# Fitting a nanobody to a cupin domain

The target is a cupin domain-containing protein from Actinomycetota, possibly one domain of a longer chain.

Target sequence: MGYSKVNVHDLEPAGPGGVVRFVRRELDLLAFGINWFEIPPNADGHAHNEQDSGQEEVNVIVRGSGTYVIEGEEVPIREGDVFRFDPETTRGPKAGPEGLTMVAVGAPRGSYEPRGPY

The site spans strands carrying Val20, Ile34, Asn35, Phe37, Gln55, Glu57 and Ala104 to Gly106, together with loops around Pro16, Phe22 and His46.

Starting nanobody: QLQLVESGGGLVQAGGSMRLSCAASGSSGFNADGWHRQAPGKQRELVAAILGNAPSYDDSVKGRFTISRDNTKNTVYLQMNSLKVEDTAVYYCARFVVSSRTEKTYWGQGTQVTVSS

Predicted complex (target, then binder):
Amino acid sequence: MGYSKVNVHDLEPAGPGGVVRFVRRELDLLAFGINWFEIPPNADGHAHNEQDSGQEEVNVIVRGSGTYVIEGEEVPIREGDVFRFDPETTRGPKAGPEGLTMVAVGAPRGSYEPRGPY
Amino acid sequence: QLQLVESGGGLVQAGGSMRLSCAASGSSGFNADGWHRQAPGKQRELVAAILGNAPSYDDSVKGRFTISRDNTKNTVYLQMNSLKVEDTAVYYCARFVVSSRTEKTYWGQGTQVTVSS
């Protein structure tokens, strides 16, 4: 069939504290990257960027709250927020007391050509 | 490219203390750092890990080992106290790097820790 399906809660947690579930790898995606992150309560992630990979990245906040530190500016996080980052933009999430669940999606900037006003 | 260099290993008497250091160079995405060890004839096992300011430990070392990170030096430490002969192993620094597209573990070359009775 021309589709595949996974429930992220059926994926093996990876990394320290089970922070990531590897969706791109499970679905064998070739067009873009997507992974599921579960950041523990009050965890303060390291500042990072995607300059070496060249990835434009979007983070969708699925659950929880916190603060993104973006180029030194603190930006509040709440459920439903969508962040877009240039590859060179330095950012690091800080999870609130409920933790922070997010989906990261990325591809090289310019790999997608919109076909209309939407 | 990301490189990890361990230091601080050596010989120590049981009950003693030792601090391992792991200096990282190079850029990386979202990451977490850890220490693994491999005793003779055994598989490499995770000892301690740190994501930002959130440490975690294998049960065999809880209360004795402390992992920490100095972000300004891009260096991760493992303070090992109350060492036991069973802690004898090669200790490896590891960095787990993940993004929307990348997942990879980078390893140091290892440092020997020998605990004598």

All structures and outcomes here are computed predictions, and none comes from an experiment. Numbering runs sequentially along each chain and follows no antibody scheme. Each variant is made from, and compared with, the best design so far, called the parent. Edited residues belong to the binder, and the residues they touch belong to the target.

## The binder's CDR3 and the loops beside it

Problem 1. Asparagine 53 in CDR2 hydrogen-bonds to the backbone of Asp44. Serine 100 in CDR3 sits against Gly33, Ala104 and Val105 and hydrogen-bonds to Ile34, Asn35, Glu57 and Gly106. What follows from changing asparagine 53 to serine and serine 100 to alanine?

Solution. The modelled interface deteriorates, and the starting design remains the parent. The variant cannot be placed reliably on the target, so its contacts are unknown and neither edit can be singled out.

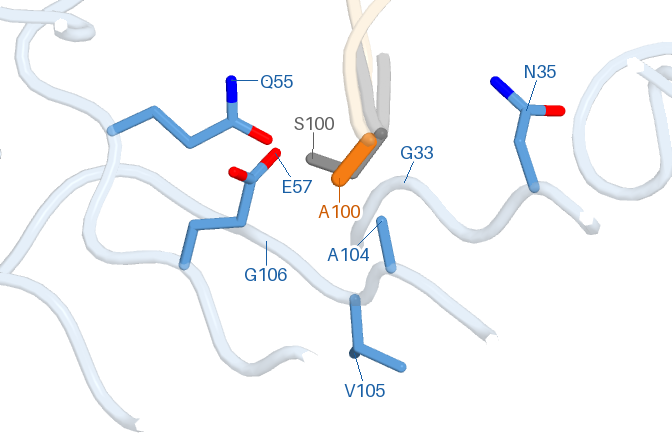
Serine 100 to alanine near target Asn35, Glu57 and Gly106, with the old side chain gray, the new one orange and target residues blue. Dashes in these pictures mark polar contacts in a single prediction; the discussion ignores those that don't recur across predictions.

Problem 2. Valine 98 in CDR3 rests on a hydrophobic patch of Val20, Phe22 and Phe37. How does valine 98 to isoleucine fare?

Solution. This edit makes the modelled interface deteriorate and is dropped. No trustworthy pose emerges, though one possibility is that the patch has little room for a larger side chain.

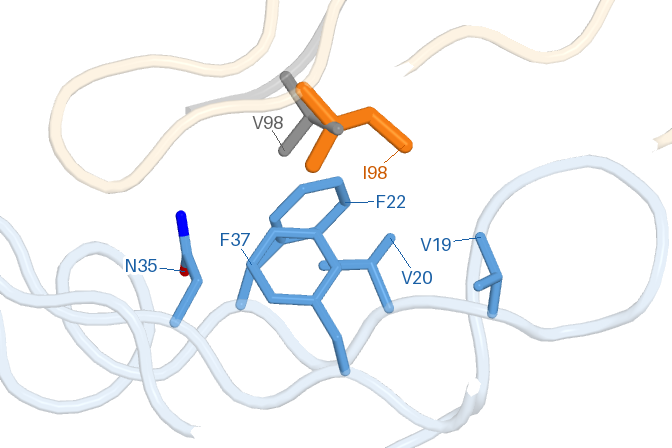
Valine 98 to isoleucine beside target Val20, Phe22 and Phe37.

Problem 3. Asparagine 31 in CDR1 lies against His46. What does asparagine 31 to tyrosine do?

Solution. The modelled interface improves, and this variant becomes the parent. Tyr31 touches the same histidine, and its flat aromatic ring probably offers the imidazole a better packing surface than a small amide does.

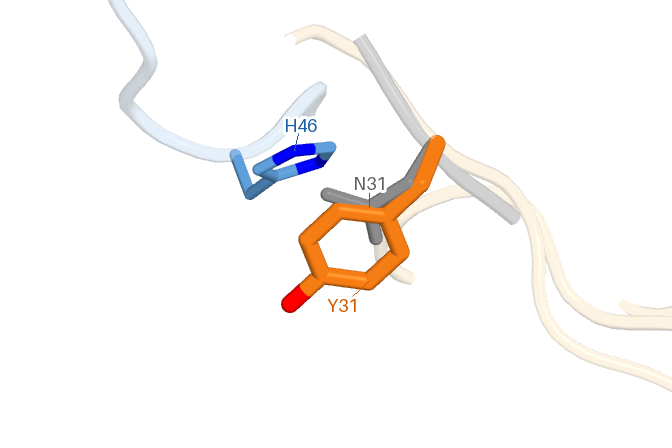
Asparagine 31 to tyrosine beside target His46.

Problem 4. Tyrosine 31 now meets His46, while arginine 101 in CDR3 leans on Gln55. What about tyrosine 31 to leucine with arginine 101 to asparagine?

Solution. The parent stays, because the modelled interface deteriorates. Asn101 gains a hydrogen bond to Gln55, but Leu31 trades His46 for Val19, and binder Phe30 loses target Phe37 and His48. Disturbed CDR1 packing may outweigh the new bond.

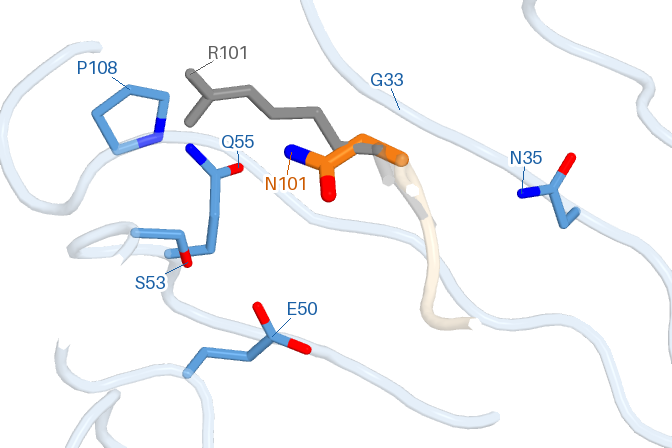
Arginine 101 to asparagine near target Glu50, Ser53 and Gln55.

Problem 5. Glycine 29 in CDR1 only grazes His48, Asn49 and Glu50. What is the effect of glycine 29 to glutamine?

Solution. The modelled interface is essentially unchanged, and the edit is not kept. Gln29 merely brushes His46, His48 and Asn49, suggesting that the added side chain finds little to hold.

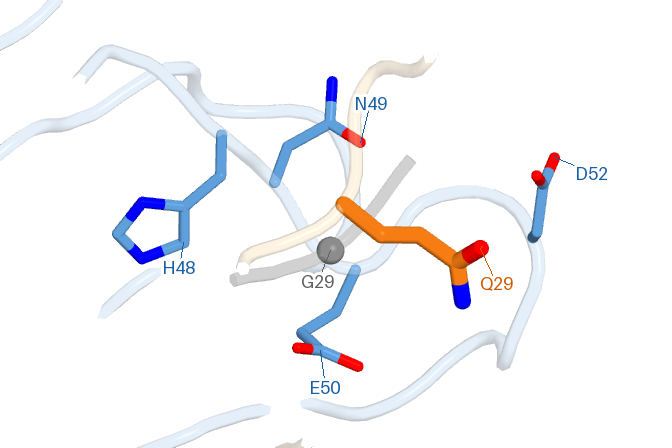
Glycine 29 to glutamine near target His48, Asn49 and Glu50.

## CDR3 against the target's strands

Problem 6. Phenylalanine 96 in CDR3 covers Gly15, Pro16, Val20 and Phe22. In this parent, the hydroxyl of serine 100 bonds to Gln55, Glu57 and the Gly106 backbone. How do phenylalanine 96 to tyrosine and serine 100 to alanine fare together?

Solution. With this pair the modelled interface deteriorates, and the parent stands. Tyr96 retains only Pro16, while Ala100 keeps its packing and backbone bonds but lacks the hydroxyl's. A polar ring tip at 96 may suit the nonpolar patch poorly, although either edit could contribute.

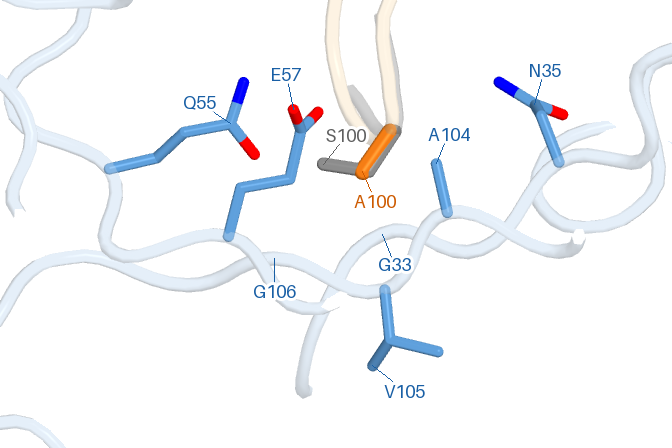
Serine 100 to alanine near target Gln55, Glu57 and Ala104.

Problem 7. Serine 100 has those same hydroxyl bonds, and arginine 101 touches Gln55. What comes of serine 100 to alanine with arginine 101 to isoleucine?

Solution. The modelled interface improves, and both edits carry forward. Ala100 keeps backbone bonds to Ile34, Asn35 and Glu57, while Ile101 spreads across Ser53, Gln55 and Gly106. The broader packing plausibly offsets the missing hydroxyl. Alanine is tolerated here, which casts suspicion on its earlier partner edits without showing that it helps by itself.

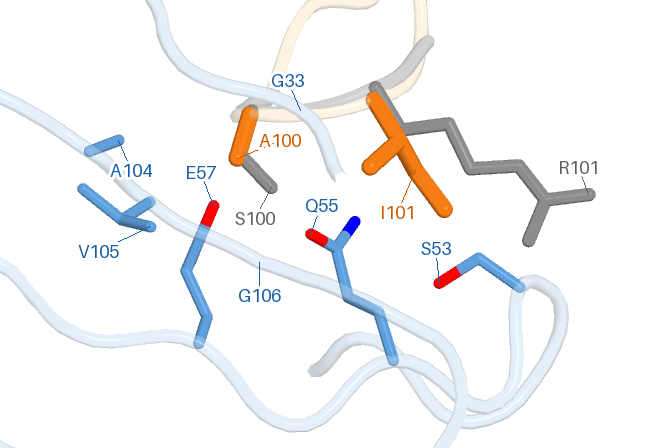
Serine 100 to alanine and arginine 101 to isoleucine among target Ser53, Gln55, Glu57 and Gly106.

## The target's loops around Asp44 and Pro16

Problem 8. Serine 28 in CDR1 skims His48, Asn49 and Asp52, and glycine 52 in CDR2 just reaches Asp44. What happens with serine 28 to tyrosine and glycine 52 to threonine?

Solution. The modelled interface deteriorates sharply, so both are discarded. Tyr28 hardly meets the target, and Thr52 presses on Ala43 and Asp44. Binder Phe30 loses target Phe37 and His48, suggesting that the added bulk shifts CDR1 from its seat.

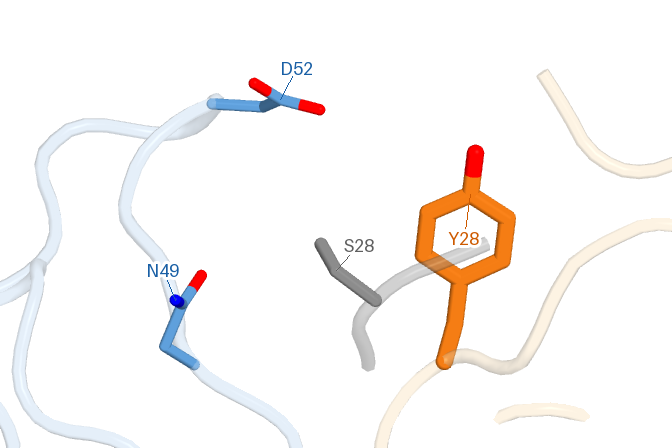
Serine 28 to tyrosine near target Asn49 and Asp52.

Problem 9. Glycine 52 sits at the edge of Asp44, while phenylalanine 96 now spans Ala14, Gly15, Pro16, Val19, Val20 and Phe22. What results from glycine 52 to tryptophan with phenylalanine 96 to valine?

Solution. A large deterioration of the modelled interface leaves the parent in place. Trp52 touches Ile39, Pro40 and Ala43 through His46, but Val96 reaches only Pro16, and binder Phe30 loses target His48. The new tryptophan contacts apparently cannot replace the lost packing, and may themselves displace the binder.

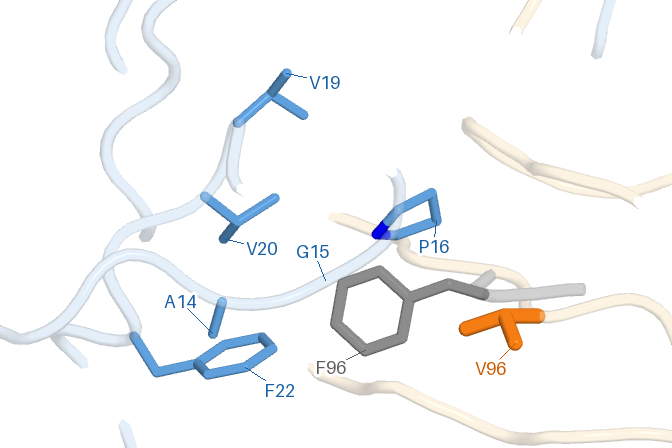
Phenylalanine 96 to valine beside target Pro16, Val20 and Phe22.

## The Glu57 pocket and the surrounding aromatic residues

Problem 10. Alanine 100 nestles against Glu57, Ala104 and Val105, its backbone bonded to Ile34, Asn35 and Glu57. How does alanine 100 to lysine fare?

Solution. The modelled interface deteriorates greatly, and alanine stays. Lys100 forms salt bridges with Glu50 and Glu57, yet its backbone bonds vanish, as does the bond from binder Ser99 to target Asn35. The long side chain probably pushes the loop off the strand, a cost that charge pairing does not repay.

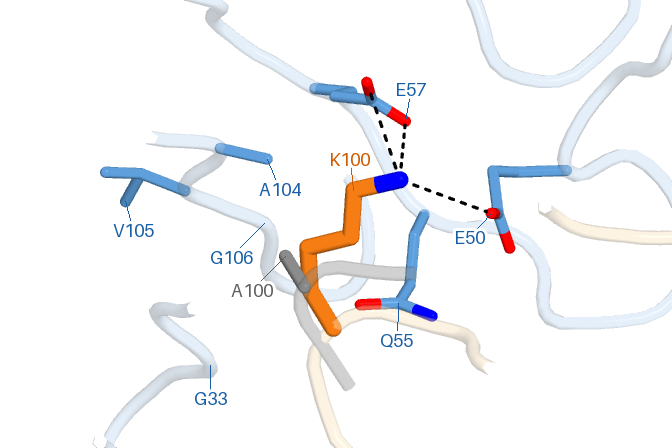
Alanine 100 to lysine near target Glu50, Glu57 and Ala104.

Problem 11. Tyrosine 31 rests against His46. What is the result of tyrosine 31 to methionine?

Solution. Here the modelled interface deteriorates severely, and tyrosine is retained. There is no dependable pose to inspect. Taken with the asparagine and leucine variants, the result suggests that this position wants a ring and that hydrophobicity alone is insufficient.

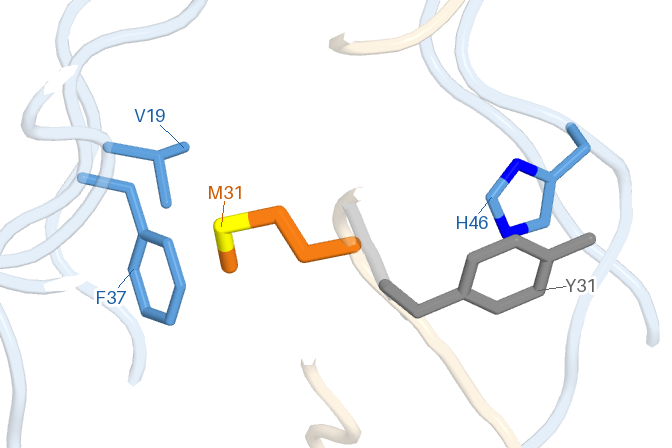
Tyrosine 31 to methionine, with the variant laid onto the parent's pose, near target Val19, Phe37 and His46.

Problem 12. Serine 28 lightly touches His48, Asn49 and Asp52. Glutamate 103 in CDR3 contacts Phe22 and forms a salt bridge with Arg25. What do serine 28 to asparagine and glutamate 103 to asparagine do?

Solution. The modelled interface holds about level, so the parent remains. Asn28 hydrogen-bonds to Asp52 and pairs backbones with Asn49, while Asn103 keeps Phe22 without the salt bridge. Gain and loss may cancel, or both may matter little.

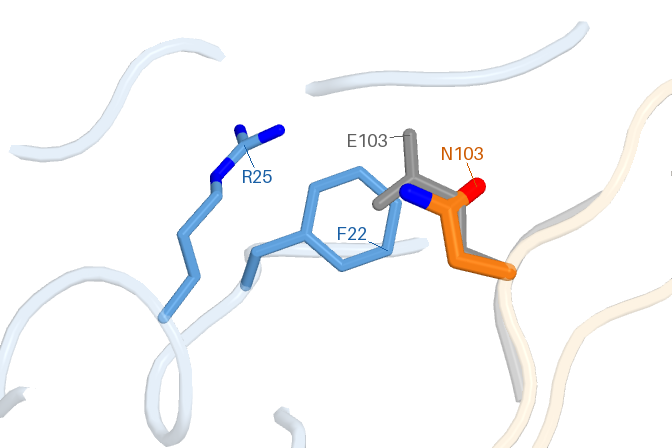
Glutamate 103 to asparagine beside target Phe22 and Arg25.

Problem 13. Phenylalanine 30 in CDR1 sits among Phe37, His48 and Pro93. Serine 99 in CDR3 bonds to Asn35 through its backbone and to Gln55 through its hydroxyl. What follows from phenylalanine 30 to arginine with serine 99 to alanine?

Solution. Neither edit is kept, as the modelled interface deteriorates steeply. The variant's placement is too uncertain to read contacts from. A charge in an aromatic pocket and a missing hydroxyl are both plausible causes.

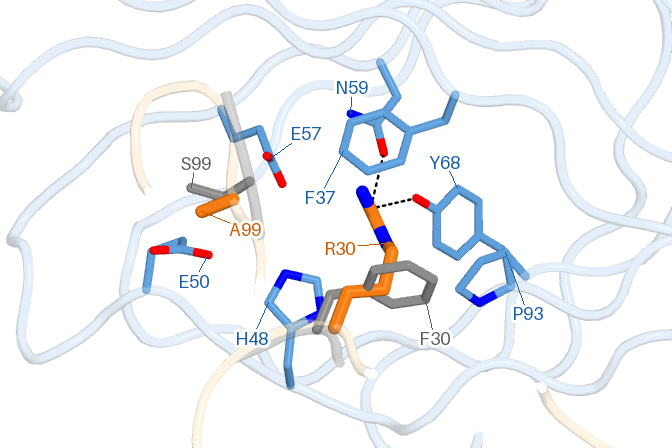
Phenylalanine 30 to arginine and serine 99 to alanine near target Phe37, His48, Glu57 and Pro93.

Problem 14. Valine 98 currently touches Phe22 and Phe37. How does valine 98 to leucine compare?

Solution. The modelled interface deteriorates, and valine stays. Leu98 keeps Phe37 and exchanges Phe22 for Val20, while binder Ser99 loses its bond to target Gln55. Since isoleucine also falls short, this space seems sized for valine.

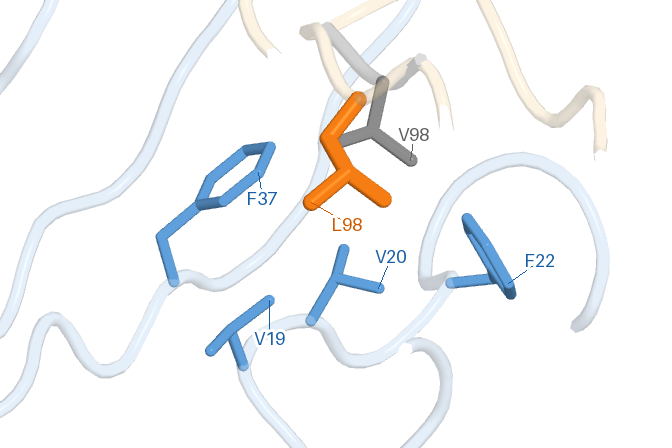
Valine 98 to leucine beside target Val20, Phe22 and Phe37.

Problem 15. Alanine 100 fits beside Ala104 and Val105, with backbone bonds to Ile34, Asn35 and Glu57. What does alanine 100 to isoleucine bring?

Solution. It brings a large deterioration of the modelled interface and is set aside. Ile100 adds contact with Gly33 and Gly106 but loses the backbone bonds. Lysine does the same despite its different chemistry, so size is the likely obstacle.

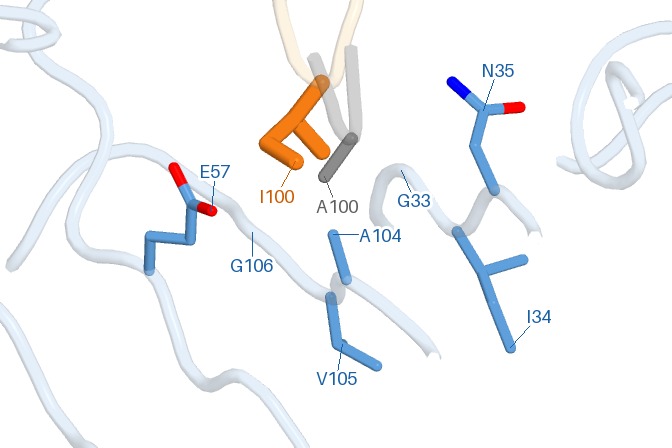
Alanine 100 to isoleucine among target Ile34, Asn35, Glu57 and Val105.

## CDR1 and CDR3 across the site

Problem 16. Serine 28 and glycine 29 make only glancing contact with the target's stretch from His46 to Asp52. What happens with serine 28 to aspartate and glycine 29 to tyrosine?

Solution. The modelled interface deteriorates heavily, and the parent is unchanged. Both new residues remain peripheral, near Ala47 and His48, and binder Phe30 loses target His48. The loop may be strained by the tyrosine, or the aspartate repelled by target Glu50 and Asp52.

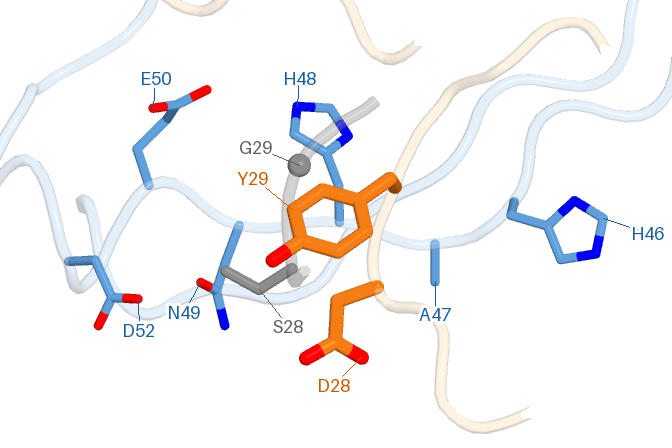
Glycine 29 to tyrosine and serine 28 to aspartate near target His48, Glu50 and Asp52.

Problem 17. Alanine 32 in CDR1 touches Pro16, while glutamate 103 lies on Phe22 and pairs with Arg25. How do alanine 32 to valine and glutamate 103 to aspartate fare?

Solution. The modelled interface improves greatly, making this variant the parent. Val32 reaches Val19 as well as Pro16, and binder framework residue Leu46 also meets that proline. Asp103 keeps Phe22 but gives up the salt bridge. Fuller hydrophobic packing is a likely explanation, though neither edit is tested alone.

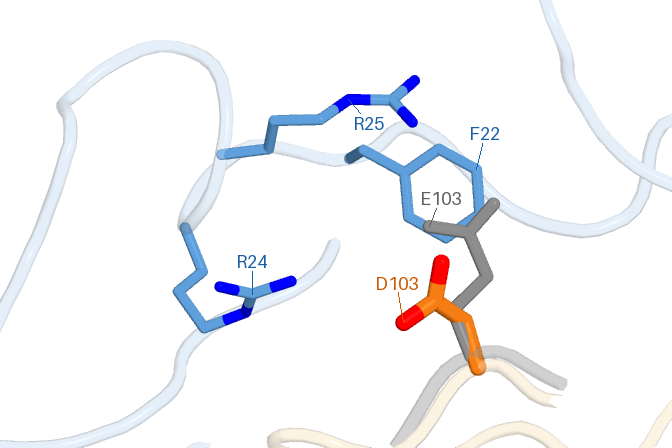
Glutamate 103 to aspartate near target Phe22, Arg24 and Arg25.

Problem 18. Phenylalanine 30 now contacts Phe37, Gly45 and His48, and serine 99 bonds to Asn35 and Gln55. What comes of phenylalanine 30 to leucine with serine 99 to glycine?

Solution. Both are rejected, for the modelled interface deteriorates sharply. Leu30 touches Phe37, His46 and His48, Gly99 keeps only the backbone bond to Asn35, and binder Ile101 loses target Ser53 and Gly106. The missing ring, a more flexible CDR3, or both may be responsible.

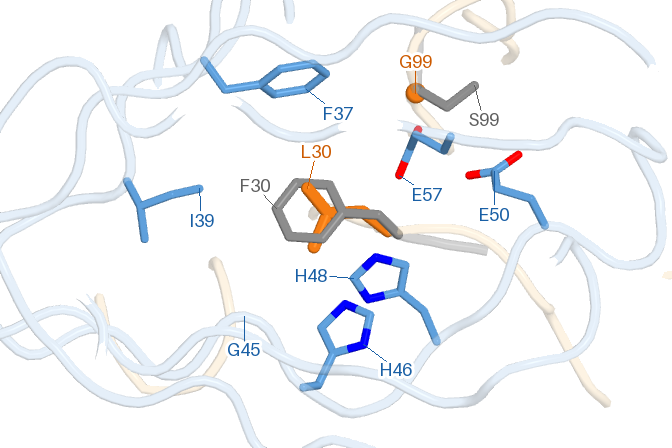
Phenylalanine 30 to leucine and serine 99 to glycine near target Phe37, His46, His48 and Glu57.

## The whole interface

The best design is the variant from Problem 17, whose modelled interface is confidently predicted and greatly improved over the start. It carries asparagine 31 to tyrosine, alanine 32 to valine, serine 100 to alanine, arginine 101 to isoleucine and glutamate 103 to aspartate.

Final sequence: QLQLVESGGGLVQAGGSMRLSCAASGSSGFYVDGWHRQAPGKQRELVAAILGNAPSYDDSVKGRFTISRDNTKNTVYLQMNSLKVEDTAVYYCARFVVSAITDKTYWGQGTQVTVSS

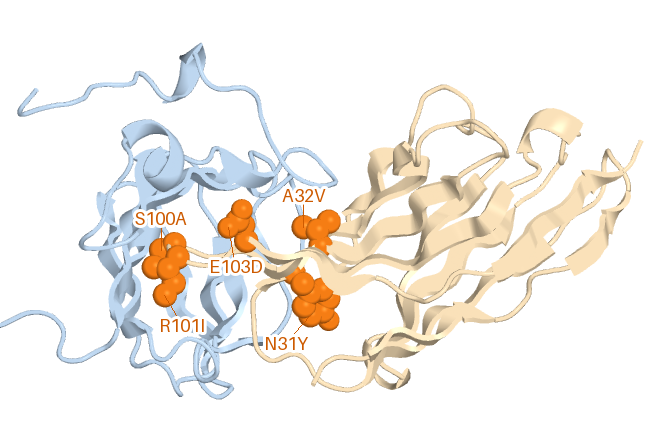
The final complex, with the target pale blue, the binder pale orange and side chains that differ from the start as orange spheres.

The predictions favor a CDR3 whose backbone lies close enough to bond with target Ile34, Asn35 and Glu57. That calls for a small residue at binder position 100, flanked in the best design by Ser99 and Ile101. Binder Phe96 and Val98 cover the hydrophobic surface formed by target Pro16, Val20, Phe22 and Phe37.

In CDR1, the predictions favor an aromatic Tyr31 against target His46. They also favor binder Phe30 against target Phe37 and His48, and binder Val32 against target Pro16 and Val19. The evidence for binder positions 30, 32, 96, 99 and 101 comes only from paired edits.

The models argue against bulk at binder position 100, enlarging Val98 and removing the rings at 30, 31 or 96. Large residues at 28, 29 and 52 bring no predicted benefit in the combinations tried, and the salt bridge to target Arg25 appears dispensable. Added contacts tend not to pay when they displace the backbone bonds or the aromatic packing.